# Substitutions in a minibinder against O-acetyl-ADP-ribose deacetylase

The target is O-acetyl-ADP-ribose deacetylase.

Target sequence: MKHIEILMGDITRVKADAIVNAANPVMLGGGGVDGAIHRAAGPELLAECRKVKAVNGVRCPFGQARITPAGQLQAKYVIHAVGPVYHREDNPQALLHSAYEQACELALENHCHSIAFPAISCGAYGFPHQEAAEIALAVCAQEKFSQLTIRFYLFEPPLLRIFQQALTTLFT

Starting binder sequence: DDEDDFEELVQILKMIIELYDQMEEQLKRPDFDPETLKELIEELMEQMDVFREEFEEILKKIRQ

A model of the two together, with the target as the first chain:
Amino acid sequence: MKHIEILMGDITRVKADAIVNAANPVMLGGGGVDGAIHRAAGPELLAECRKVKAVNGVRCPFGQARITPAGQLQAKYVIHAVGPVYHREDNPQALLHSAYEQACELALENHCHSIAFPAISCGAYGFPHQEAAEIALAVCAQEKFSQLTIRFYLFEPPLLRIFQQALTTLFT
Amino acid sequence: DDEDDFEELVQILKMIIELYDQMEEQLKRPDFDPETLKELIEELMEQMDVFREEFEEILKKIRQ
């Protein structure tokens, strides 16, 4: 399974067809990687997010994804994927699975050949890191996504090691 | 429209309230994780800024 790589690095500095943002349902920015992506992309990204239709104040429900142009990032698109708040959902595993799956589907639908991921829901949303890694990699390893070059860019060594181990286990 | 704008503010406020609840829960845990609380604080600060910015956007529309 050579199309999935786990890398140490700053996702805001990478080159990819699509960069995935760990977004919230309003899609107007946040902390962690969301804030870093918005700062690096410049104000054009927020302007594009404002164009995404909101229904009752929500642009992207938990477990879903939306696509925008990428502003000043070295990408064609940002894919805004919204994972669950772990302790507030009956089935957060299904929502995290759906967020990764929709992000990959949007990349294919928009003719992307590469996609860069953060660790969705692993910050303030509190998803246990081992379980989150297993879900992310199980989704990304599906045959329908084998044409995408998928790279996870993780900054913190403990999280990096968890994803690397999960990838190794998936292949054995 | 104006109703959708207020609904966005309400959704941001709900996220802020949720963050306060999660911070309280963290402080009550016997296995308190300082890094988790730090991430919640950072997210809270960002959502306060988002709320303020979106409120200012609504004010611009009203003033036009």

All structures and binding effects described here come from computation rather than measurement.

## Trial 1: Gln11 to Val

The first substitution is Gln11 to Val, made in the starting design, which serves as the template until a variant improves on it. Gln11, in the binder's first helix, hydrogen-bonds to the backbone of target Asn56 and rests against Gly57 and Val58 in the same loop.

The change is predicted to be neutral, and the template keeps Gln11. Valine still meets target Gly57 and Val58 and adds Val26, so nonpolar contact may compensate for the lost hydrogen bond.

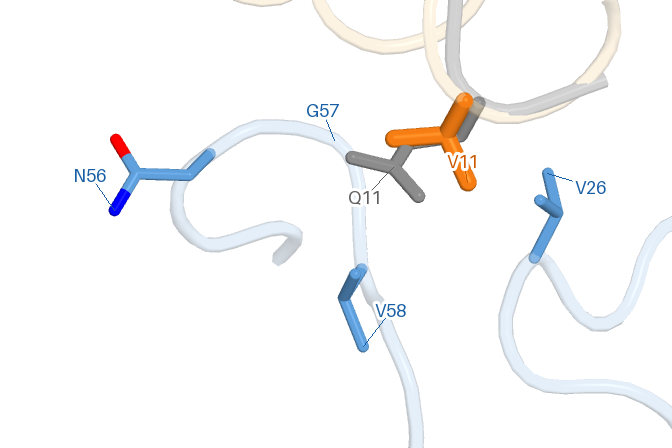
Gln11 to Val, with the old side chain in gray, the new one in orange, and target Val26, Asn56, Gly57 and Val58 in blue. Dashes in these pictures mark polar contacts in a single prediction; the description keeps to bonds found in a majority of the models.

## Trial 2: Ile12 to Phe and Leu40 to Ile

This trial combines Ile12 to Phe in the first helix with Leu40 to Ile in the second. Ile12 lies against target Val26, and Leu40 against target Ala124.

The pair underperforms by a wide margin in silico and is discarded. Phe12 still meets target Val26, but Ile40 has no lasting contact, and binder Glu43 and Glu46 lose their packing with target Gly30. The bulky ring may shift how the helices sit, although the two substitutions are not separated here.

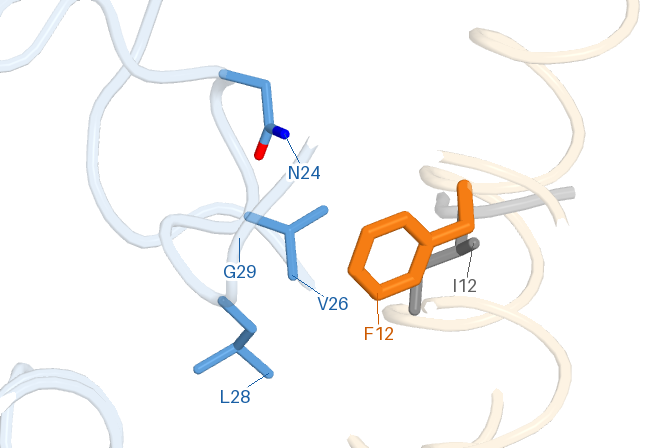
Ile12 to Phe, with target Asn24, Val26, Leu28 and Gly29.

## Trial 3: Glu7 to Asn and Glu8 to Val

Two adjacent acids in the first helix change, Glu7 to Asn and Glu8 to Val. Glu7 leans on target Asn56, while Glu8 forms a salt bridge with target Arg59.

Together they are predicted to boost binding, and the variant becomes the template. Asn7 stays against target Asn56, Val8 trades the salt bridge for contact with target Gly57, and binder Gln11 now reaches target Val26. Glycine leaves its backbone accessible, and covering it with a small nonpolar group may be worth more than an ion pair competing with water. Neither substitution can take sole credit.

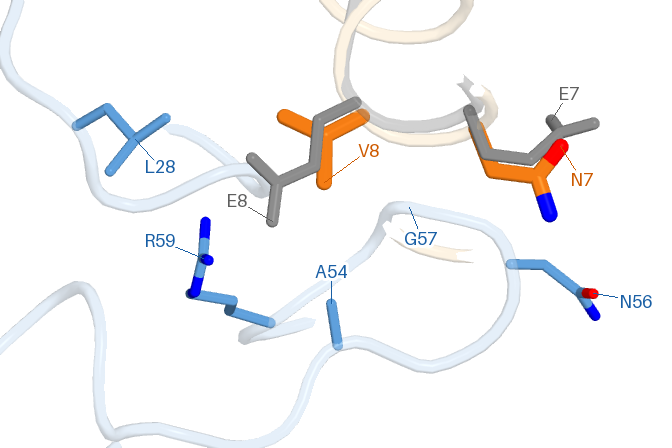
Glu7 to Asn and Glu8 to Val, with target Asn56, Gly57 and Arg59 among the residues drawn.

## Trial 4: Met15 to Leu and Glu46 to Gly

Met15 to Leu is paired with Glu46 to Gly. Met15, in the first helix, fits against target Asn24 and Val26, and Glu46, in the second, lies along target Gly30 and Gly31.

The combination is predicted to be deleterious, so the template stands. Leu15 retains target Asn24 but loses Val26, and Gly46 hardly reaches the target glycines. Branched leucine may lack the reach of methionine, though this trial cannot say which change is responsible.

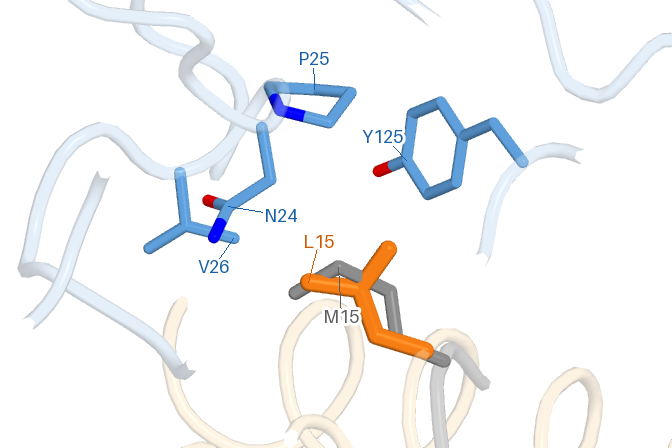
Met15 to Leu, with target Asn24, Pro25, Val26 and Tyr125.

## Trial 5: Glu57 to Ile

Glu57 to Ile alters a residue late in the second helix that only grazes target Arg50.

Predicted binding is essentially unchanged, and Glu57 stays. Isoleucine makes equally faint contact with that arginine, suggesting a position too peripheral for this change in chemistry to matter.

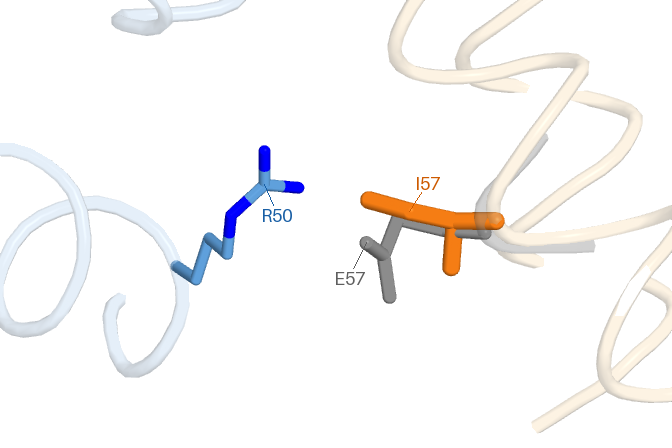
Glu57 to Ile, with target Arg50.

## Trial 6: Met15 to Asn and Glu46 to Trp

The substitutions are Met15 to Asn and Glu46 to Trp. In the template, the methionine contacts target Asn24 and Val26, and the glutamate contacts target Gly30 and Gly31.

This pair is predicted to diminish binding sharply and is not retained. Trp46 hydrogen-bonds to the backbone of target Gly29 and spreads over Gly29, Gly30 and Gly35. However, Asn15 merely brushes target Val26, and binder Gln11 loses its hydrogen bond to target Asn56. The tryptophan's contacts apparently fail to offset the losses along the first helix, and its bulk may contribute to them.

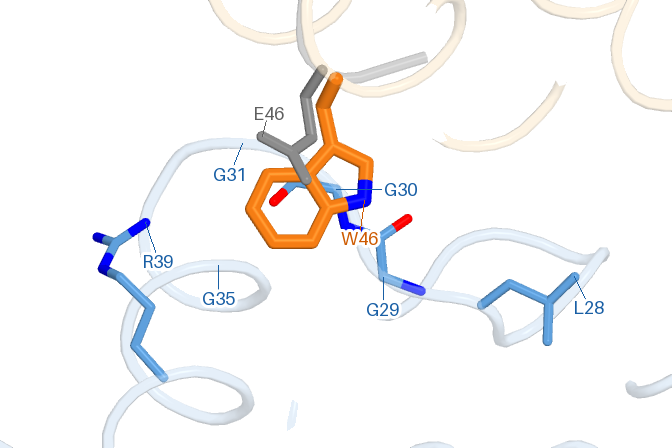
Glu46 to Trp, with target Leu28 through Gly31, Gly35 and Arg39.

## Trial 7: Asp4 to Glu and Glu54 to Pro

Here Asp4 to Glu accompanies Glu54 to Pro. Asp4, early in the first helix, scarcely reaches target Ala54, Asn56 and Gly57. Glu54, in the second, rests on target Leu28 and forms a salt bridge with target Arg50.

The variant matches the template in silico and is set aside. Glu4 meets target Ala54 and Val55 and hydrogen-bonds to the backbone of Asn56 and Gly57. Pro54 makes no persistent contact, and binder Glu53 takes over the salt bridge. A gain at one site may cancel a loss at the other, particularly as proline tends to disrupt helices.

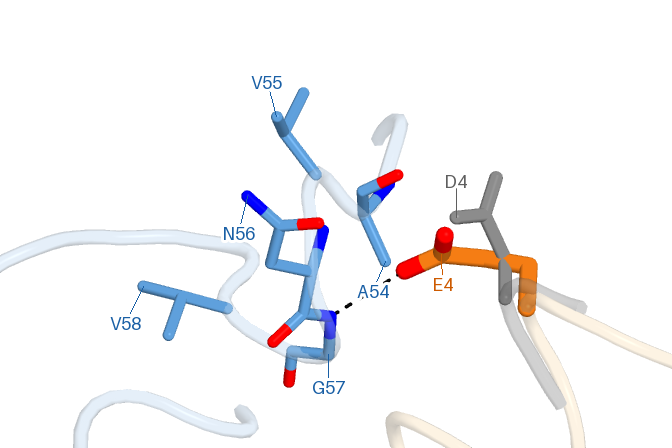
Asp4 to Glu, with target Ala54 through Val58.

## Trial 8: Gln47 to Leu

Gln47 to Leu replaces a second-helix amide that hydrogen-bonds to the backbone of target Gly29.

The substitution is predicted to be neutral and is not adopted. Leu47 only skims target Asn24, Gly29 and Gly30, but binder Glu46 gains a salt bridge with target Arg39, and binder Val50 settles against target Gly29. These adjustments may make up for the missing bond.

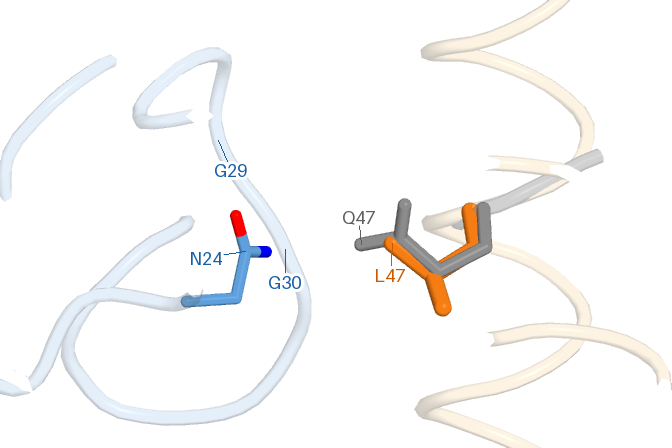
Gln47 to Leu, with target Asn24, Gly29 and Gly30.

## Trial 9: Glu39 to Ala and Glu46 to Gly

Two acids in the second helix change, Glu39 to Ala and Glu46 to Gly. Glu39 touches target Gly123, while Glu46 runs alongside target Gly30 and Gly31.

Computed binding stays about level, leaving the template as it is. Ala39 contacts both Gly123 and Ala124 of the target, whereas Gly46 largely loses touch with its partners. The effects may offset each other, or both may be small.

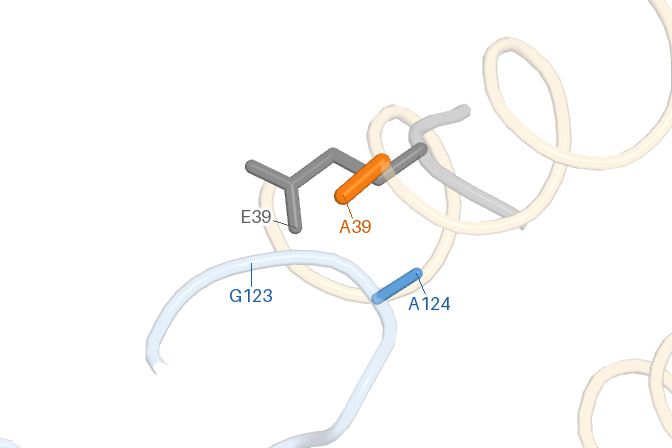
Glu39 to Ala, with target Gly123 and Ala124.

## Trial 10: Val8 to Ile and Leu40 to Phe

Val8 to Ile and Leu40 to Phe enlarge a nonpolar side chain on each helix. Val8 sits on target Gly57, and in this template Leu40 makes only marginal contact with target Ala124.

In silico the variant underperforms, and both substitutions are dropped. Ile8 still covers target Gly57 and Phe40 lies against target Ala124, so the contacts do not explain the decline. One of the sites may accommodate extra volume poorly.

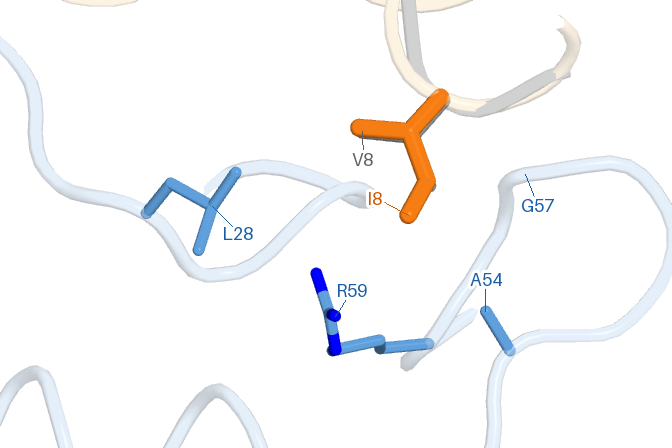
Val8 to Ile, with target Leu28, Ala54, Gly57 and Arg59.

## Trial 11: Glu18 to Asp and Glu25 to Asp

Glu18 to Asp and Glu25 to Asp shorten two acids in the first helix. Both glutamates form salt bridges with target Arg88, and Glu18 also lies against that residue.

The predicted effect is neutral, and the glutamates remain. Asp18 preserves its salt bridge, while Asp25 has no steady partner on the target. The outer ion pair, from position 25, therefore seems dispensable.

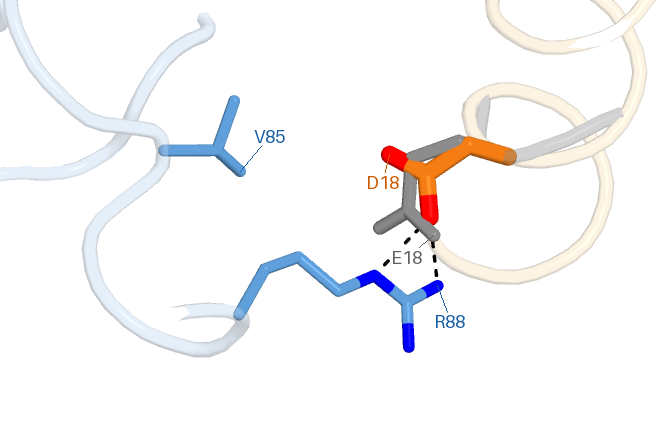
Glu18 to Asp, with target Val85 and Arg88.

## Trial 12: Glu18 to Asn

Glu18 to Asn puts an uncharged amide where the glutamate both touches target Arg88 and pairs with its charge.

This variant performs on a par with the template in silico and does not replace it. Asn18 stays against the arginine and forms a hydrogen bond to it. A polar partner appears sufficient here, at least with binder Glu25 still present.

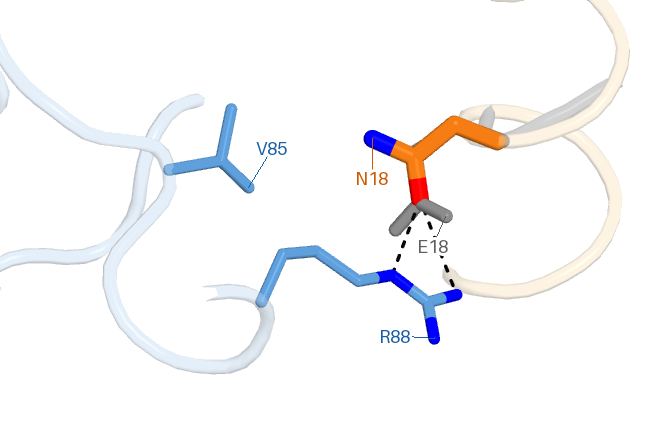
Glu18 to Asn, with target Val85 and Arg88.

## Trial 13: Met15 to Glu

Met15 to Glu changes only the side chain that lies across target Asn24 and Val26.

The substitution is predicted to diminish binding, so Met15 is kept. Glu15 loses that packing and only brushes target Tyr125, while binder Gln11 slips off target Val26. Leucine, asparagine and glutamate at position 15 all give up close contact with that valine, which suggests that the site favors a long, flexible, nonpolar side chain.

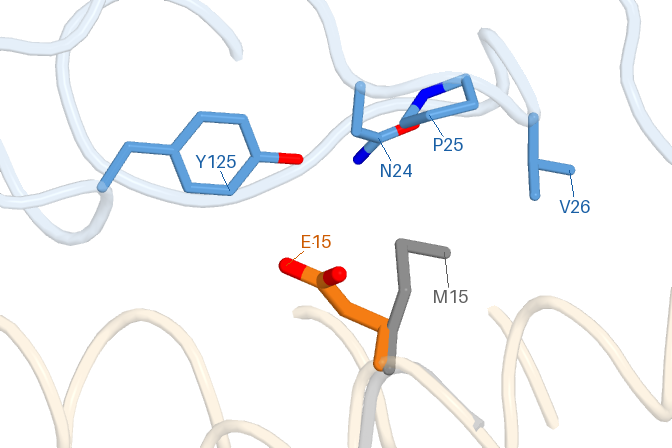
Met15 to Glu, with target Asn24, Pro25, Val26 and Tyr125.

## Trial 14: Asn7 to Ser

Asn7 to Ser places a smaller polar residue where the first helix meets target Asn56.

No appreciable change in binding is predicted, and Asn7 stays. Serine maintains the contact, so the exact side chain seems to matter little. Binder Gln11 again parts from target Val26, which argues that this loss alone does not account for the result of trial 13.

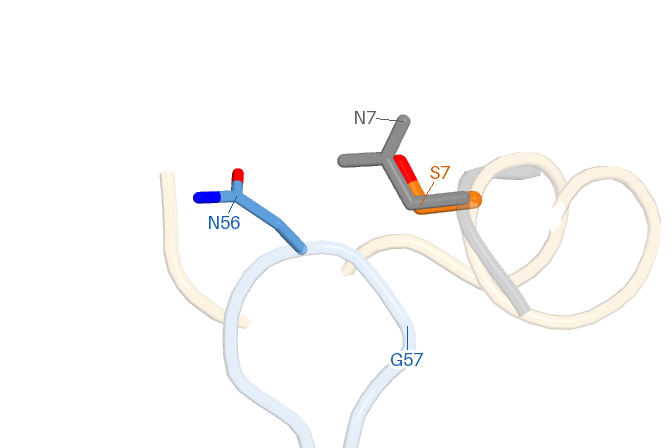
Asn7 to Ser, with target Asn56 and Gly57.

## Trial 15: Asp4 to Glu and Glu39 to Ala

Asp4 to Glu and Glu39 to Ala now appear together. Asp4 makes only glancing contact with target Ala54, Asn56 and Gly57, and Glu39 rests on target Gly123.

The pair is predicted to be beneficial, and both substitutions enter the template. Glu4 lies against target Val55 and hydrogen-bonds to the backbone of Val55, Asn56 and Gly57. Ala39 meets target Ala124, and binder Glu42 gains contact with target Gly31.

The extra methylene of Glu4 probably brings its carboxylate within reach of the loop's backbone NH groups. Ala39 also removes a charge that lies near target Glu156 in the starting design, perhaps easing repulsion. Pro54 and Gly46 may have masked these benefits in trials 7 and 9, but neither adopted substitution is tested alone.

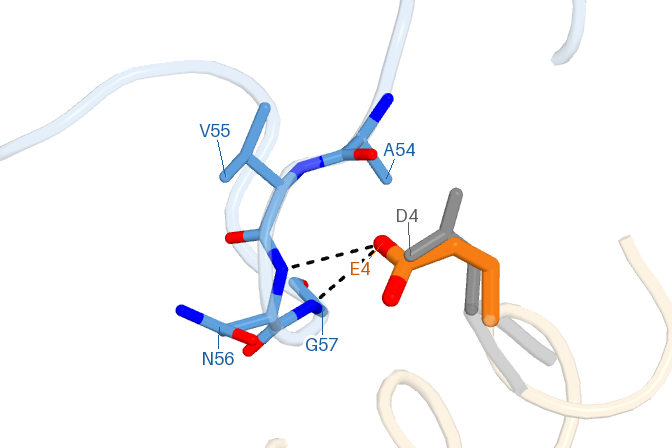
Asp4 to Glu, with target Ala54, Val55, Asn56 and Gly57.

## Trial 16: Gln22 to Leu

Gln22 to Leu alters a first-helix residue in light contact with target Val85, Arg88 and Ala124.

The variant outperforms the template in silico and takes its place. Leu22 nestles against target Val85 and Arg88. As the only change it earns the credit, probably because its hydrocarbon side chain suits the valine and the aliphatic stem of the arginine better than a polar amide does.

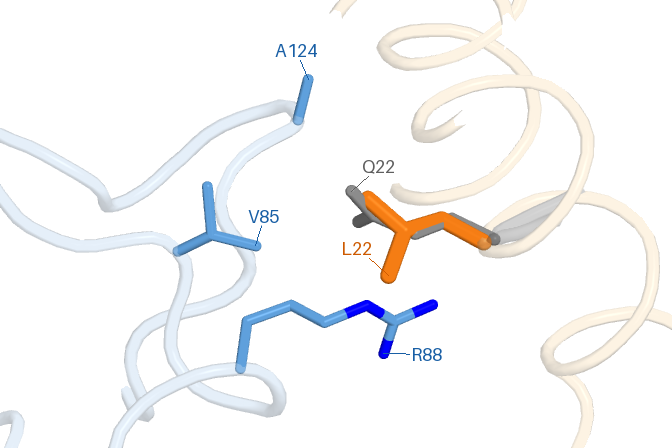
Gln22 to Leu, with target Val85, Arg88 and Ala124.

## Trial 17: Glu35 to Thr and Leu40 to Ile

Glu35 to Thr is combined with Leu40 to Ile, both in the second helix. Glu35 has no consistent contact with the target, while Leu40 sits against target Ala124.

The pair is predicted to be neutral and is not carried forward. Thr35 is likewise unengaged, and Ile40 keeps the contact with target Ala124. This tolerance of isoleucine hints that Phe12 is the main liability in trial 2, although the templates differ.

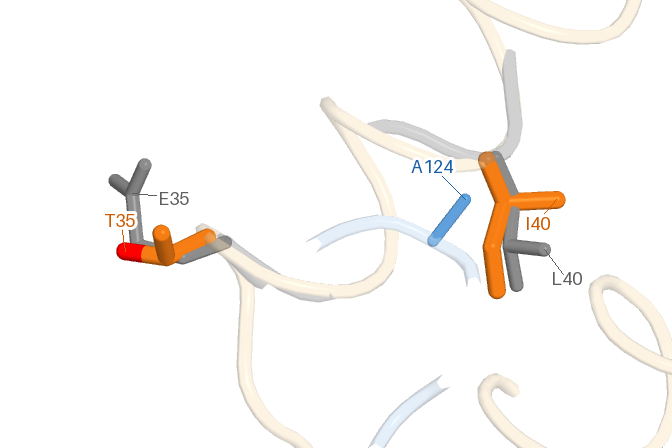
Glu35 to Thr and Leu40 to Ile, with target Ala124.

## Trial 18: Leu40 to Trp and Gln47 to Leu

This trial joins Leu40 to Trp with Gln47 to Leu. Leu40 contacts target Ala124, and Gln47 hydrogen-bonds to the backbone of target Gly29.

The combination is predicted to be strongly deleterious, and the template is retained. Trp40 lies on target Ala124 and bonds to its backbone, while Leu47 only grazes target Asn24 and Gly29. Elsewhere, binder Gln11 loses its hydrogen bond to target Asn56, Leu22 leaves target Val85, and Glu42 leaves target Gly31. Since Leu47 alone is neutral on an earlier template, the likelier cause is the large indole displacing the binder.

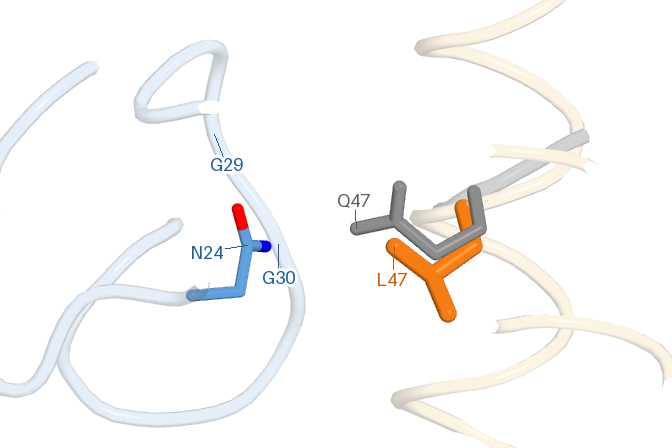
Gln47 to Leu, with target Asn24, Gly29 and Gly30.

## The final design and what the target favors

The best design is the template from trial 16, which far outperforms the starting design in silico. It carries Asp4 to Glu, Glu7 to Asn, Glu8 to Val, Gln22 to Leu and Glu39 to Ala, and its interface is predicted with confidence.

Final binder sequence: DDEEDFNVLVQILKMIIELYDLMEEQLKRPDFDPETLKALIEELMEQMDVFREEFEEILKKIRQ

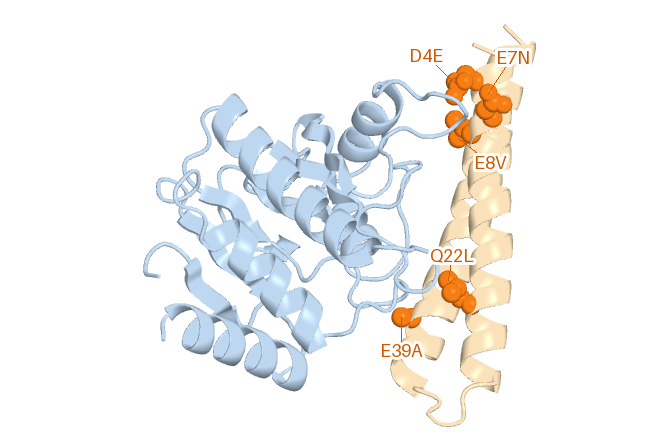
The final complex, with the target in pale blue, the binder in pale orange, and side chains that differ from the start as orange spheres.

The predictions favor a binder that fits closely against the target's loops. On the first helix, this means a glutamate at position 4 to reach the backbone of target Val55 through Gly57, and a compact nonpolar residue at 8 over that glycine. Ile12 and the flexible Met15 cover target Val26, and leucine at 22 meets target Val85 and Arg88. Position 18 can partner that arginine with either an acid or an amide, while 7 tolerates serine and 11 valine.

On the second helix, the favored design places alanine at 39 and a medium-sized aliphatic residue at 40 beside target Gly123 and Ala124. Binder Glu42, Glu43, Glu46 and Gln47 line target Gly29 through Gly31, and binder Val50 and Glu54 cover target Leu28, though not all of these are shown to be necessary.

The predictions argue against shorter or polar replacements for Met15. They also disfavor every variant with an aromatic residue at 12, 40 or 46, each tested alongside another substitution. Even when a large ring makes a new hydrogen bond, contacts elsewhere can be lost, so modest changes that preserve the fit of both helices offer the best predicted binding.